Stepwise edits to a nanobody against holo-[acyl-carrier-protein] synthase

The target is holo-[acyl-carrier-protein] synthase from a Clostridiales bacterium.

Target sequence: MIKGVGLDLCEISRMEGKLTDERFLNRFFTSDEVSYIHSKGKCAAQTLAGLFAAKEALAKALGTGIAFDLKDVSVRHDEAGRPGYTLSGRVEQLAGGDRFHLSVSHDGGMAAAVCIREGQE

Starting nanobody, numbered sequentially along the chain shown: DVQLQESGGGSVQAGGSLTLSCTASGLELEFYNVGWYRQAPGKERELIATIDFIDRTSYKDSVQGRFIITRDNTGDNTKSTVTLQMNRLKPEDTAVYYCNTRDVGTGRNTWGQGTRVTVSS

Every structure and every outcome below is computed, drawn from a model's own scoring of the interface; nothing here has been measured.

Step 1 applies the edits E30Q and D103P to the starting nanobody. Glu30, in the first CDR loop, sits close to the target's Asp21, which carries the same negative charge. Asp103, in the third CDR loop, makes only slight contact with the target's Arg27. The pair is predicted to be advantageous, and the edited design becomes the template. The pose shifts: Gln30 now grazes the target's Arg23, Pro103 packs against its Ile66, and the binder's Phe53 gains packing on Ile66 and Leu70, while Val104 gives up its packing on Phe28 and Ile66. Relief of the like-charge contact at position 30 may contribute, though the two edits cannot be separated.

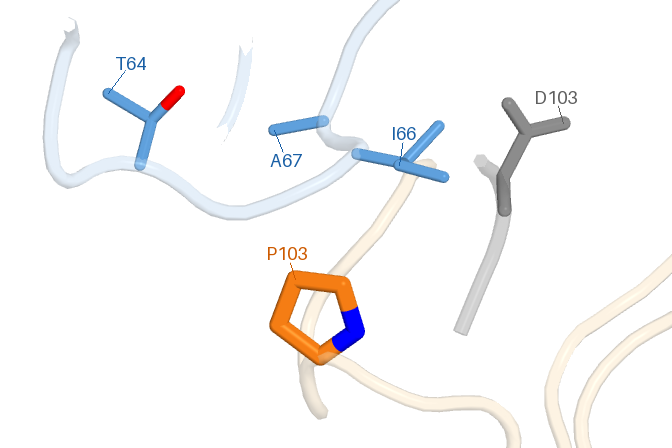
Close-up of D103P with target residues Thr64, Ile66 and Ala67, the old binder laid onto the new pose; the old side chain is gray, the new one orange and the target's residues blue. The close-ups each come from a single predicted structure, whose polar contacts are dashed; a bond that most other predictions lack is treated as absent in the text.

Step 2 tries L29I and F31L, both in the first CDR loop. Leu29 has no steady contact with the target, whereas Phe31 packs against the target's Arg23, Phe24, Arg27 and Phe28. The calculation disfavors the pair, and the template stays as it was. The model settles on no reliable placement, so new contacts cannot be read. A plausible reason is that leucine, smaller and not aromatic, covers less of this surface than phenylalanine.

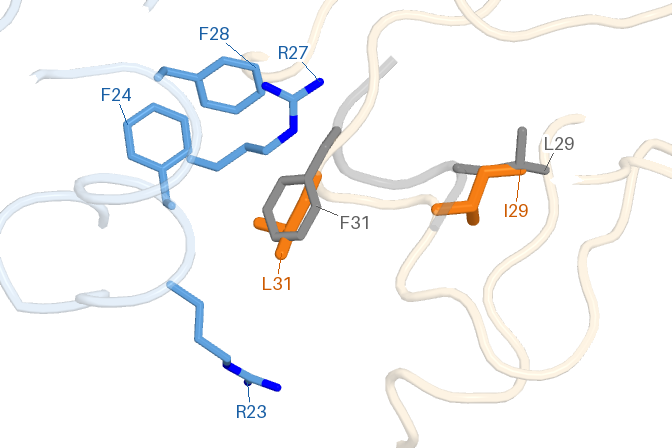
Close-up of F31L and L29I with target residues Arg23, Phe24, Arg27 and Phe28.

Step 3 repeats F31L, this time with R102E in the third CDR loop. Phe31 has the same four target neighbors as before, and Arg102 has no steady contact. The modelled interaction gets weaker, and the template is kept. Again the predicted pose is too uncertain to interpret. F31L is common to both of these disfavored pairs, which makes it a suspect, but neither step tests it alone.

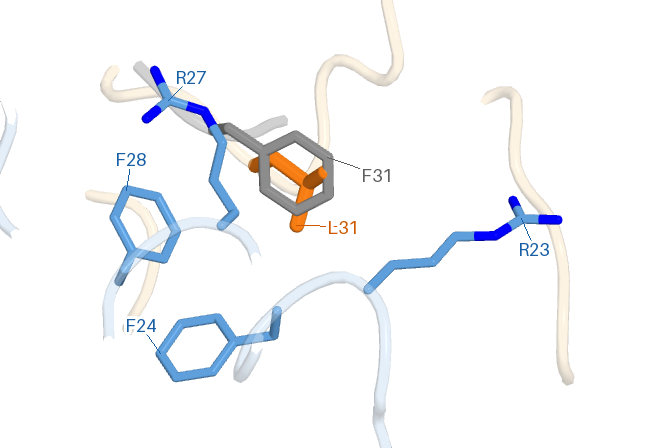
Close-up of F31L with target residues Arg23, Phe24, Arg27 and Phe28.

Step 4 combines Q30S with I54P. Gln30 only grazes the target's Arg23. Ile54, in the second CDR loop, packs against the target's Met15, Phe24 and Phe52. The pair is computed to be highly unfavorable, and the template does not change. No dependable pose emerges. Proline restricts the backbone and has a differently shaped side chain, so it may fit poorly where isoleucine fills a nonpolar site.

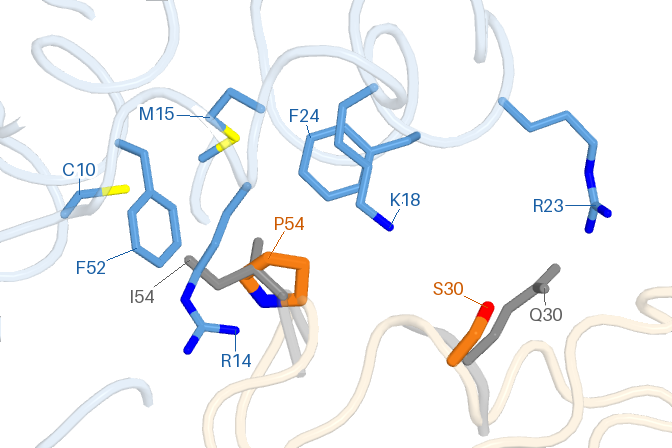
Close-up of I54P and Q30S with target residues Cys10, Arg14, Met15, Lys18, Arg23, Phe24 and Phe52, the variant laid onto the earlier design's pose.

Step 5 applies P103E and N109Q, both in the third CDR loop. Pro103 packs against the target's Ile66, and Asn109 has no steady contact. The calculation favors this pair, and it is carried into the template. Glu103 makes light contact with the target's Arg27, and Gln109 still touches nothing steadily. Elsewhere, the binder's Asp55 gains a salt bridge with the target's Lys18, Val104 packs on Phe28, and Gly105 forms a backbone-to-backbone hydrogen bond with Phe68; Arg56 loses its hydrogen bond to the backbone of Leu9. The opposite charges of Glu103 and Arg27 may help, but the gains elsewhere could matter as much.

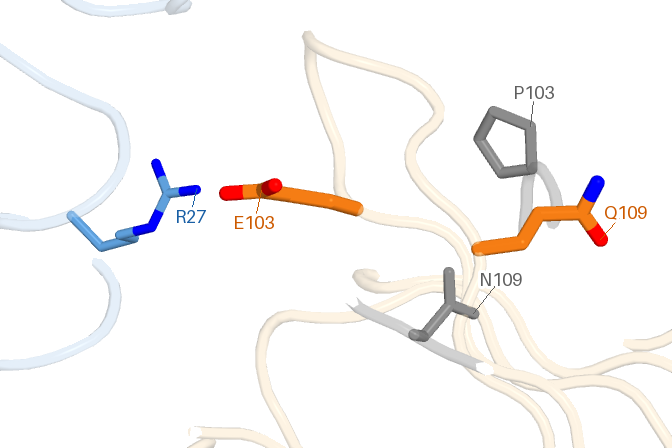
Close-up of P103E and N109Q with target residue Arg27, the old binder laid onto the new pose.

Step 6 tries Q30E and V104E. Gln30 grazes the target's Arg23, and Val104, in the third CDR loop, packs on its Phe28. Together the edits are predicted to be severely damaging, so the template stands. Glu30 forms a salt bridge with Arg23 but again lies near the like-charged Asp21. Glu104 only skims Arg27. Arg56 regains its bond to the backbone of Leu9, but Ile54 no longer packs on Arg14, and the bonds from Asp55 to Lys18 and from Gly105 to Phe68 disappear. A charged side chain in place of valine probably suits the nonpolar Phe28 badly.

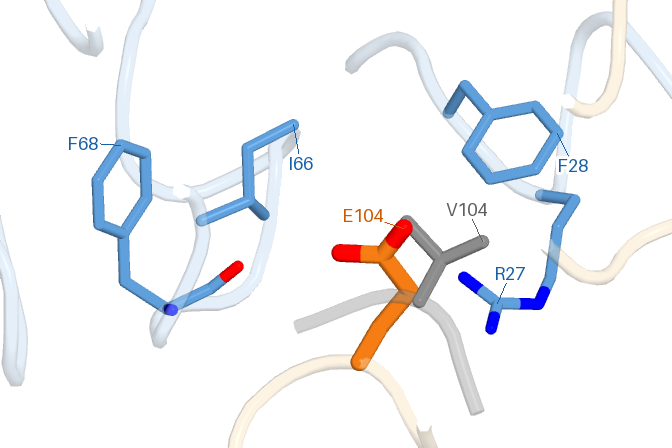
Close-up of V104E with target residues Arg27, Phe28, Ile66 and Phe68.

Step 7 pairs R56H with G105S. Arg56, in the second CDR loop, packs on the target's Arg14 and forms a salt bridge with its Glu56. Gly105 shares a backbone-to-backbone hydrogen bond with Phe68. The modelled interaction gets much weaker, and the template is retained. The model offers no trustworthy pose. Histidine is shorter than arginine and often uncharged, so it may not replace the pairing with the target's Glu56.

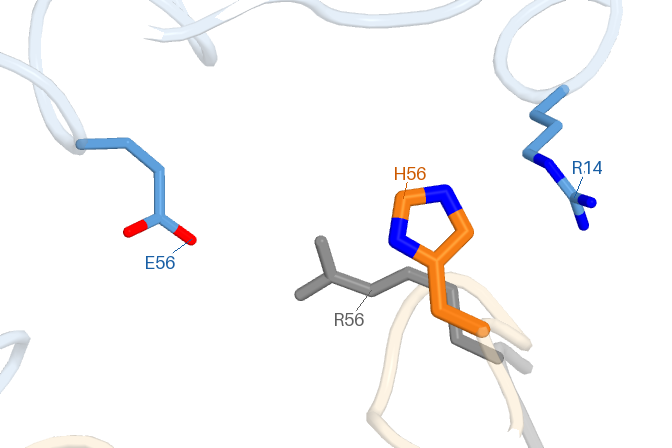
Close-up of R56H with target residues Arg14 and Glu56.

Step 8 makes two edits in the first CDR loop, E28R and F31Y. Glu28 forms a salt bridge with the target's Arg23, while Phe31 packs on Arg23, Phe24 and Phe28. The pair is strongly disfavored, leaving the template unaltered. The contacts of the variant cannot be resolved with confidence. E28R would put a positive charge near the positive Arg23, a likely source of repulsion; the contribution of F31Y is unknown.

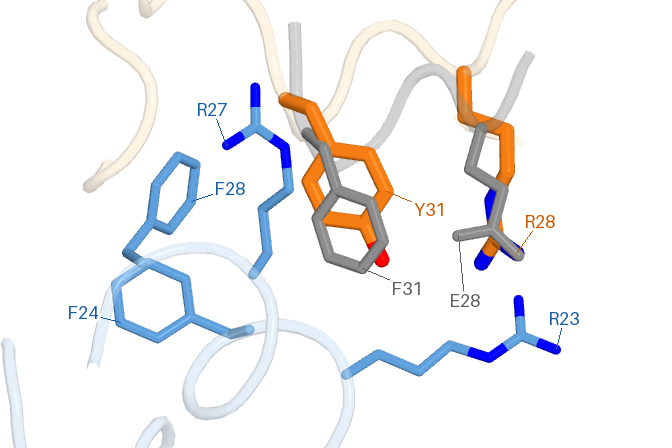
Close-up of F31Y and E28R with target residues Arg23, Phe24, Arg27 and Phe28.

Step 9 brings together I54P and G105S, each seen before with a different partner. Ile54 now packs on the target's Arg14, Phe24 and Phe52, and Gly105 holds its backbone bond to Phe68. This combination is computed to be very unfavorable, and the template persists. The prediction gives no firm placement. Glycine has no side chain, so even serine may crowd this close backbone contact, though I54P could equally be responsible.

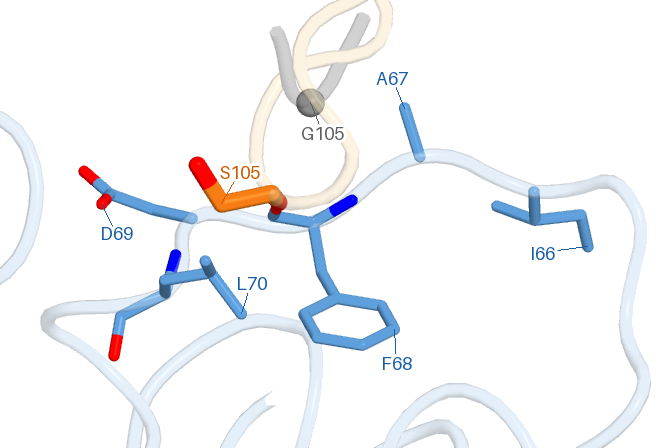
Close-up of G105S with target residues Ile66, Ala67, Phe68, Asp69 and Leu70.

Step 10 changes two neighbors in the second CDR loop, D55W and R56Y. Asp55 forms a salt bridge with the target's Lys18; Arg56 forms one with Glu56 and packs on Arg14. The calculation heavily disfavors the change, and the template remains. No clear pose is returned. Neither tryptophan nor tyrosine carries the charge needed to replace these salt bridges, which probably costs the design both.

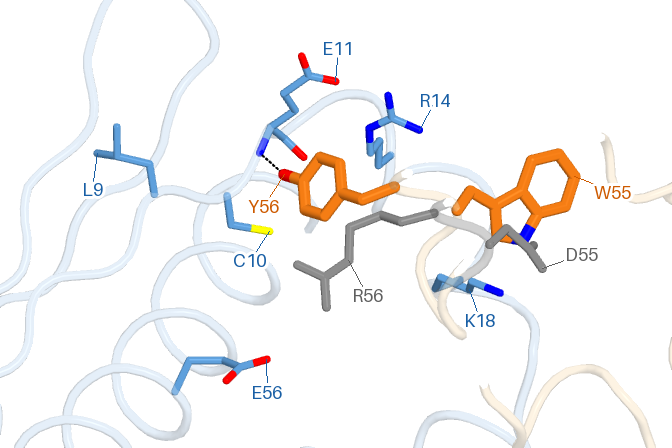
Close-up of R56Y and D55W with target residues Leu9, Cys10, Glu11, Arg14, Lys18 and Glu56.

Step 11 tests I54L with G105E. Ile54 packs on the target's Arg14, Phe24 and Phe52, and Gly105 is bonded through its backbone to Phe68. The predicted effect is strongly damaging; the template is unchanged. The modelled pose is again unreliable. Leucine is a mild substitution for isoleucine, while glutamate adds bulk and charge where glycine had neither, so G105E looks the likelier problem, without proof.

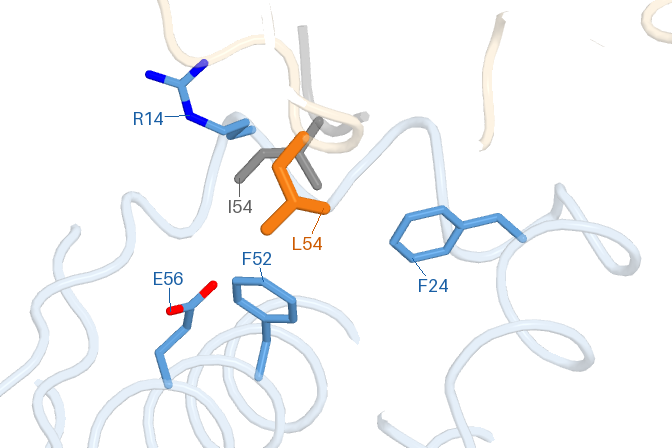
Close-up of I54L with target residues Arg14, Phe24, Phe52 and Glu56.

Step 12 edits F53D and I54Q side by side in the second CDR loop. Phe53 packs on the target's Phe28, Phe52, Ile66 and Leu70, and Ile54 on Arg14, Phe24 and Phe52. The modelled interaction becomes far weaker, and the template holds. The model finds no convincing arrangement. Both edits put polar groups where the target is largely nonpolar, which probably forfeits favorable packing.

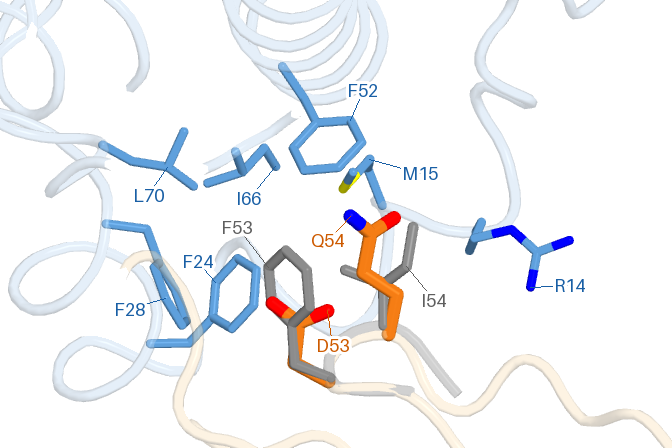
Close-up of I54Q and F53D with target residues Arg14, Met15, Phe24, Phe28, Phe52, Ile66 and Leu70, the variant laid onto the earlier design's pose.

Step 13 tries F53Y and E103G. Phe53 has the four nonpolar neighbors just described, and Glu103 touches the target's Arg27 lightly. The pair is predicted to be severely damaging, so the template is not replaced. Tyr53 packs on Phe24, Phe28 and Phe52 and gains a hydrogen bond to the target's Glu56, but its packing on Ile66 and Leu70 is gone. Gly103 has no steady contact; Ile54 loses Arg14, and Asp55 loses Lys18. The added hydroxyl may suit this greasy site less well, and the new hydrogen bond evidently does not compensate.

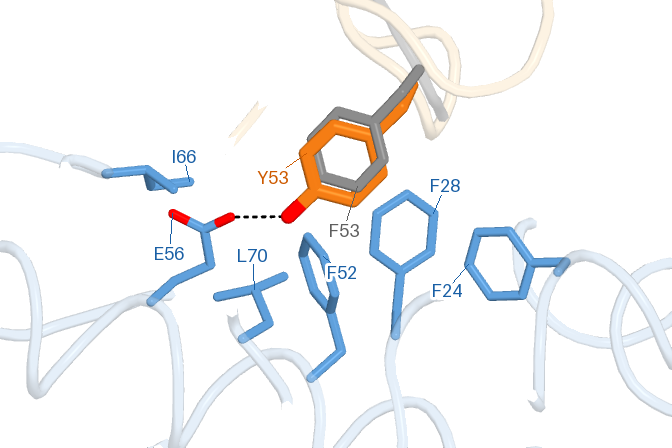
Close-up of F53Y with target residues Phe24, Phe28, Phe52, Glu56, Ile66 and Leu70.

Step 14 joins F31M to F53D. Phe31 packs on the target's Arg23, Phe24 and Phe28, and Phe53 on Phe28, Phe52, Ile66 and Leu70. The result is computed to be highly unfavorable, and the template carries on. Contacts cannot be assigned with confidence. As in step 12, a negative charge at position 53 is a likely poor match for nonpolar neighbors.

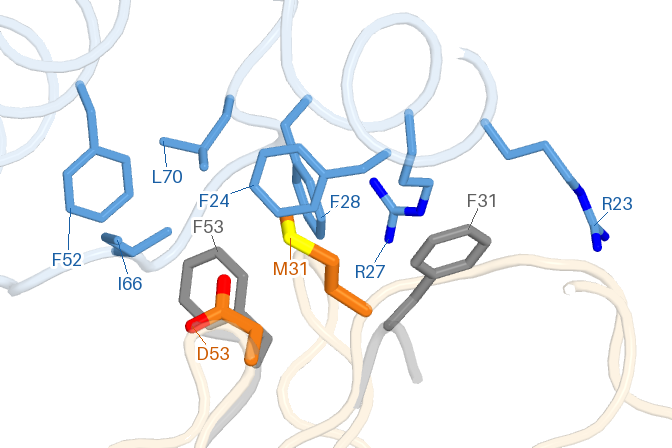
Close-up of F53D and F31M with target residues Arg23, Phe24, Arg27, Phe28, Phe52, Ile66 and Leu70, the variant laid onto the earlier design's pose.

Step 15 returns to F31L, now with S58K in the second CDR loop. Phe31 has the same three neighbors as in step 14, and Ser58 has no steady contact. The calculation favors the pair, which enters the template. Leu31 packs on Phe24 alone, and Lys58 touches nothing steadily. Glu28 adds packing on Arg23, and the backbone of Val104 gains a hydrogen bond to Arg27, while Gly105 loses its bond to Phe68. These contacts do not clearly explain the gain, nor why F31L fares better here than in steps 2 and 3, where both template and partner edits differed.

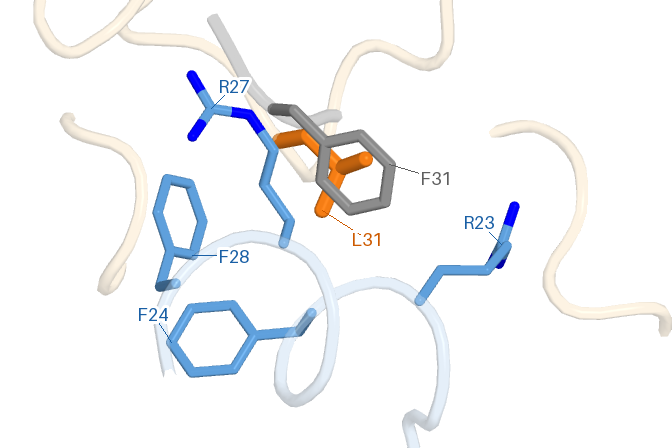
Close-up of F31L with target residues Arg23, Phe24, Arg27 and Phe28.

Step 16 applies L31H and G105P. Leu31 packs on the target's Phe24, and Gly105 lightly touches Ile66, Ala67 and Phe68. The pair is predicted to be strongly damaging, and the template is preserved. No confident structure results. Proline is bulkier and stiffer than glycine, so it may not fit this tight spot; histidine is also more polar than leucine.

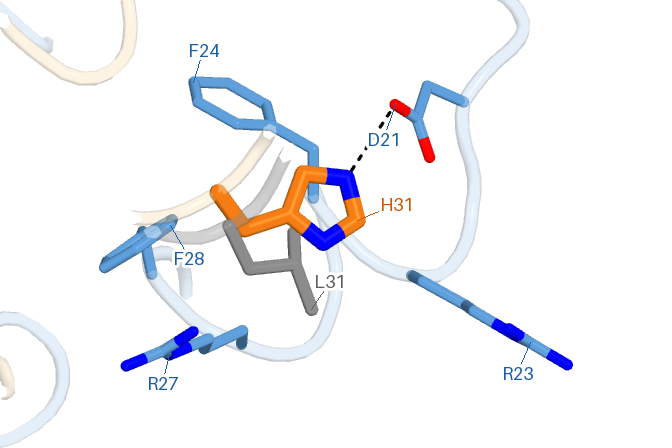
Close-up of L31H with target residues Asp21, Arg23, Phe24, Arg27 and Phe28.

Step 17 tries Q30F and V104I. Gln30 grazes the target's Asp21 and Arg23; Val104 packs on Phe28, and its backbone bonds to Arg27. The modelled interaction weakens greatly, and the template stays. Phe30 packs on Asp21 and Arg23, and Ile104 keeps both contacts of valine. The listed contacts therefore do not explain the loss.

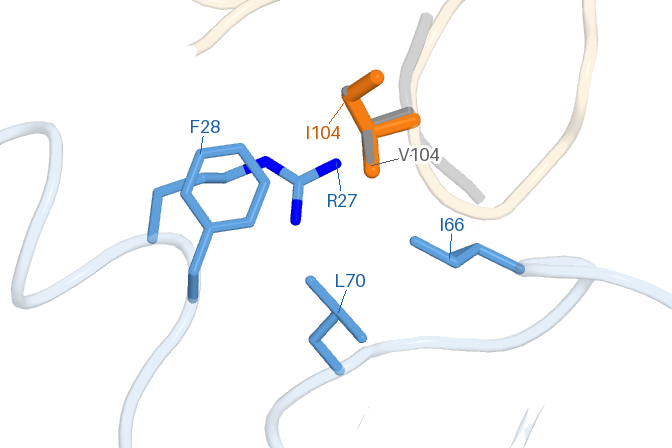
Close-up of V104I with target residues Arg27, Phe28, Ile66 and Leu70.

Step 18 combines E28S and V104W. Glu28 packs on and forms a salt bridge with the target's Arg23, and Val104 has the contacts given in step 17. The calculation strongly disfavors the pair, and the template is kept. The pose is not resolved. Serine lacks the charge that pairs with Arg23, and tryptophan may be too large for valine's place.

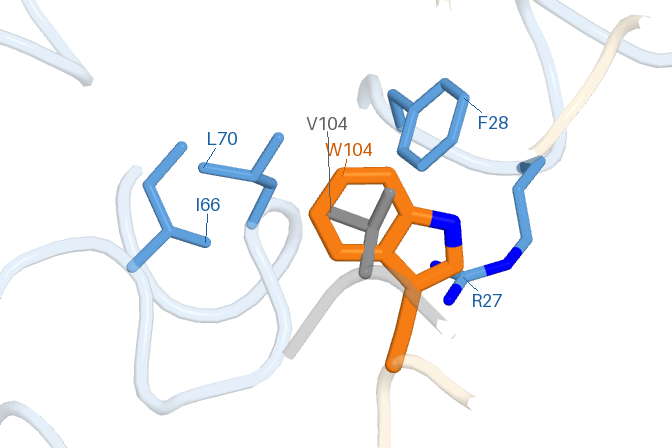
Close-up of V104W with target residues Arg27, Phe28, Ile66 and Leu70, the variant laid onto the earlier design's pose.

The best design overall is the one from step 15, predicted to be far better than the start. It differs by E30Q, F31L, S58K, D103E and N109Q.

Best design: DVQLQESGGGSVQAGGSLTLSCTASGLELQLYNVGWYRQAPGKERELIATIDFIDRTKYKDSVQGRFIITRDNTGDNTKSTVTLQMNRLKPEDTAVYYCNTREVGTGRQTWGQGTRVTVSS

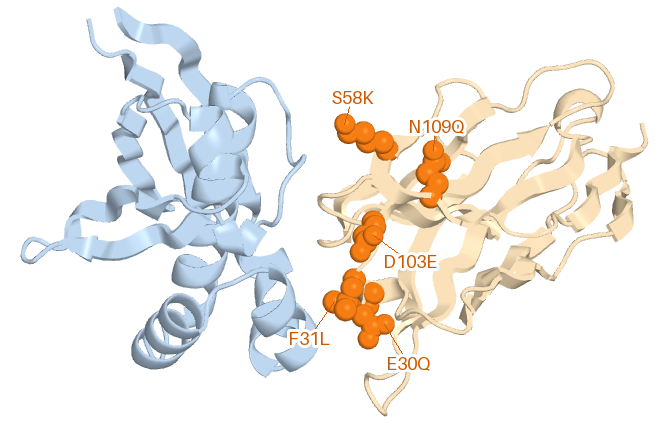
The whole final complex, with the target pale blue, the binder pale orange, and the side chains that differ from the start shown as orange spheres.

The predictions favor a binder that fills the target's nonpolar patch and pairs charges around its edge. At position 53, phenylalanine reaches Phe24, Phe28, Phe52, Ile66 and Leu70; aspartate and tyrosine appear only in strongly disfavored pairs. Isoleucine at 54 packs beside it, and proline, glutamine and leucine all fare badly in combination. Valine at 104 suits Phe28, with glutamate, tryptophan and even isoleucine arriving in disfavored pairs.

Around this core, the calculation favors a negative charge at 28 for Arg23, a negative charge at 55 for Lys18, and arginine at 56 for Glu56. Position 105 is best left as glycine: serine, glutamate and proline all appear in strongly disfavored pairs. Position 31 favors a nonpolar side chain, but the case for leucine over phenylalanine depends on context. Glutamine at 30 and glutamate at 103 come with favored pairs, so their own shares are unknown, as are those of Lys58 and Gln109, which touch nothing steadily. Things to avoid, on these predictions, are charge or extra polarity in the nonpolar core, bulk at 105, and loss or reversal of the paired charges. Because every step changes two residues, each lesson remains provisional.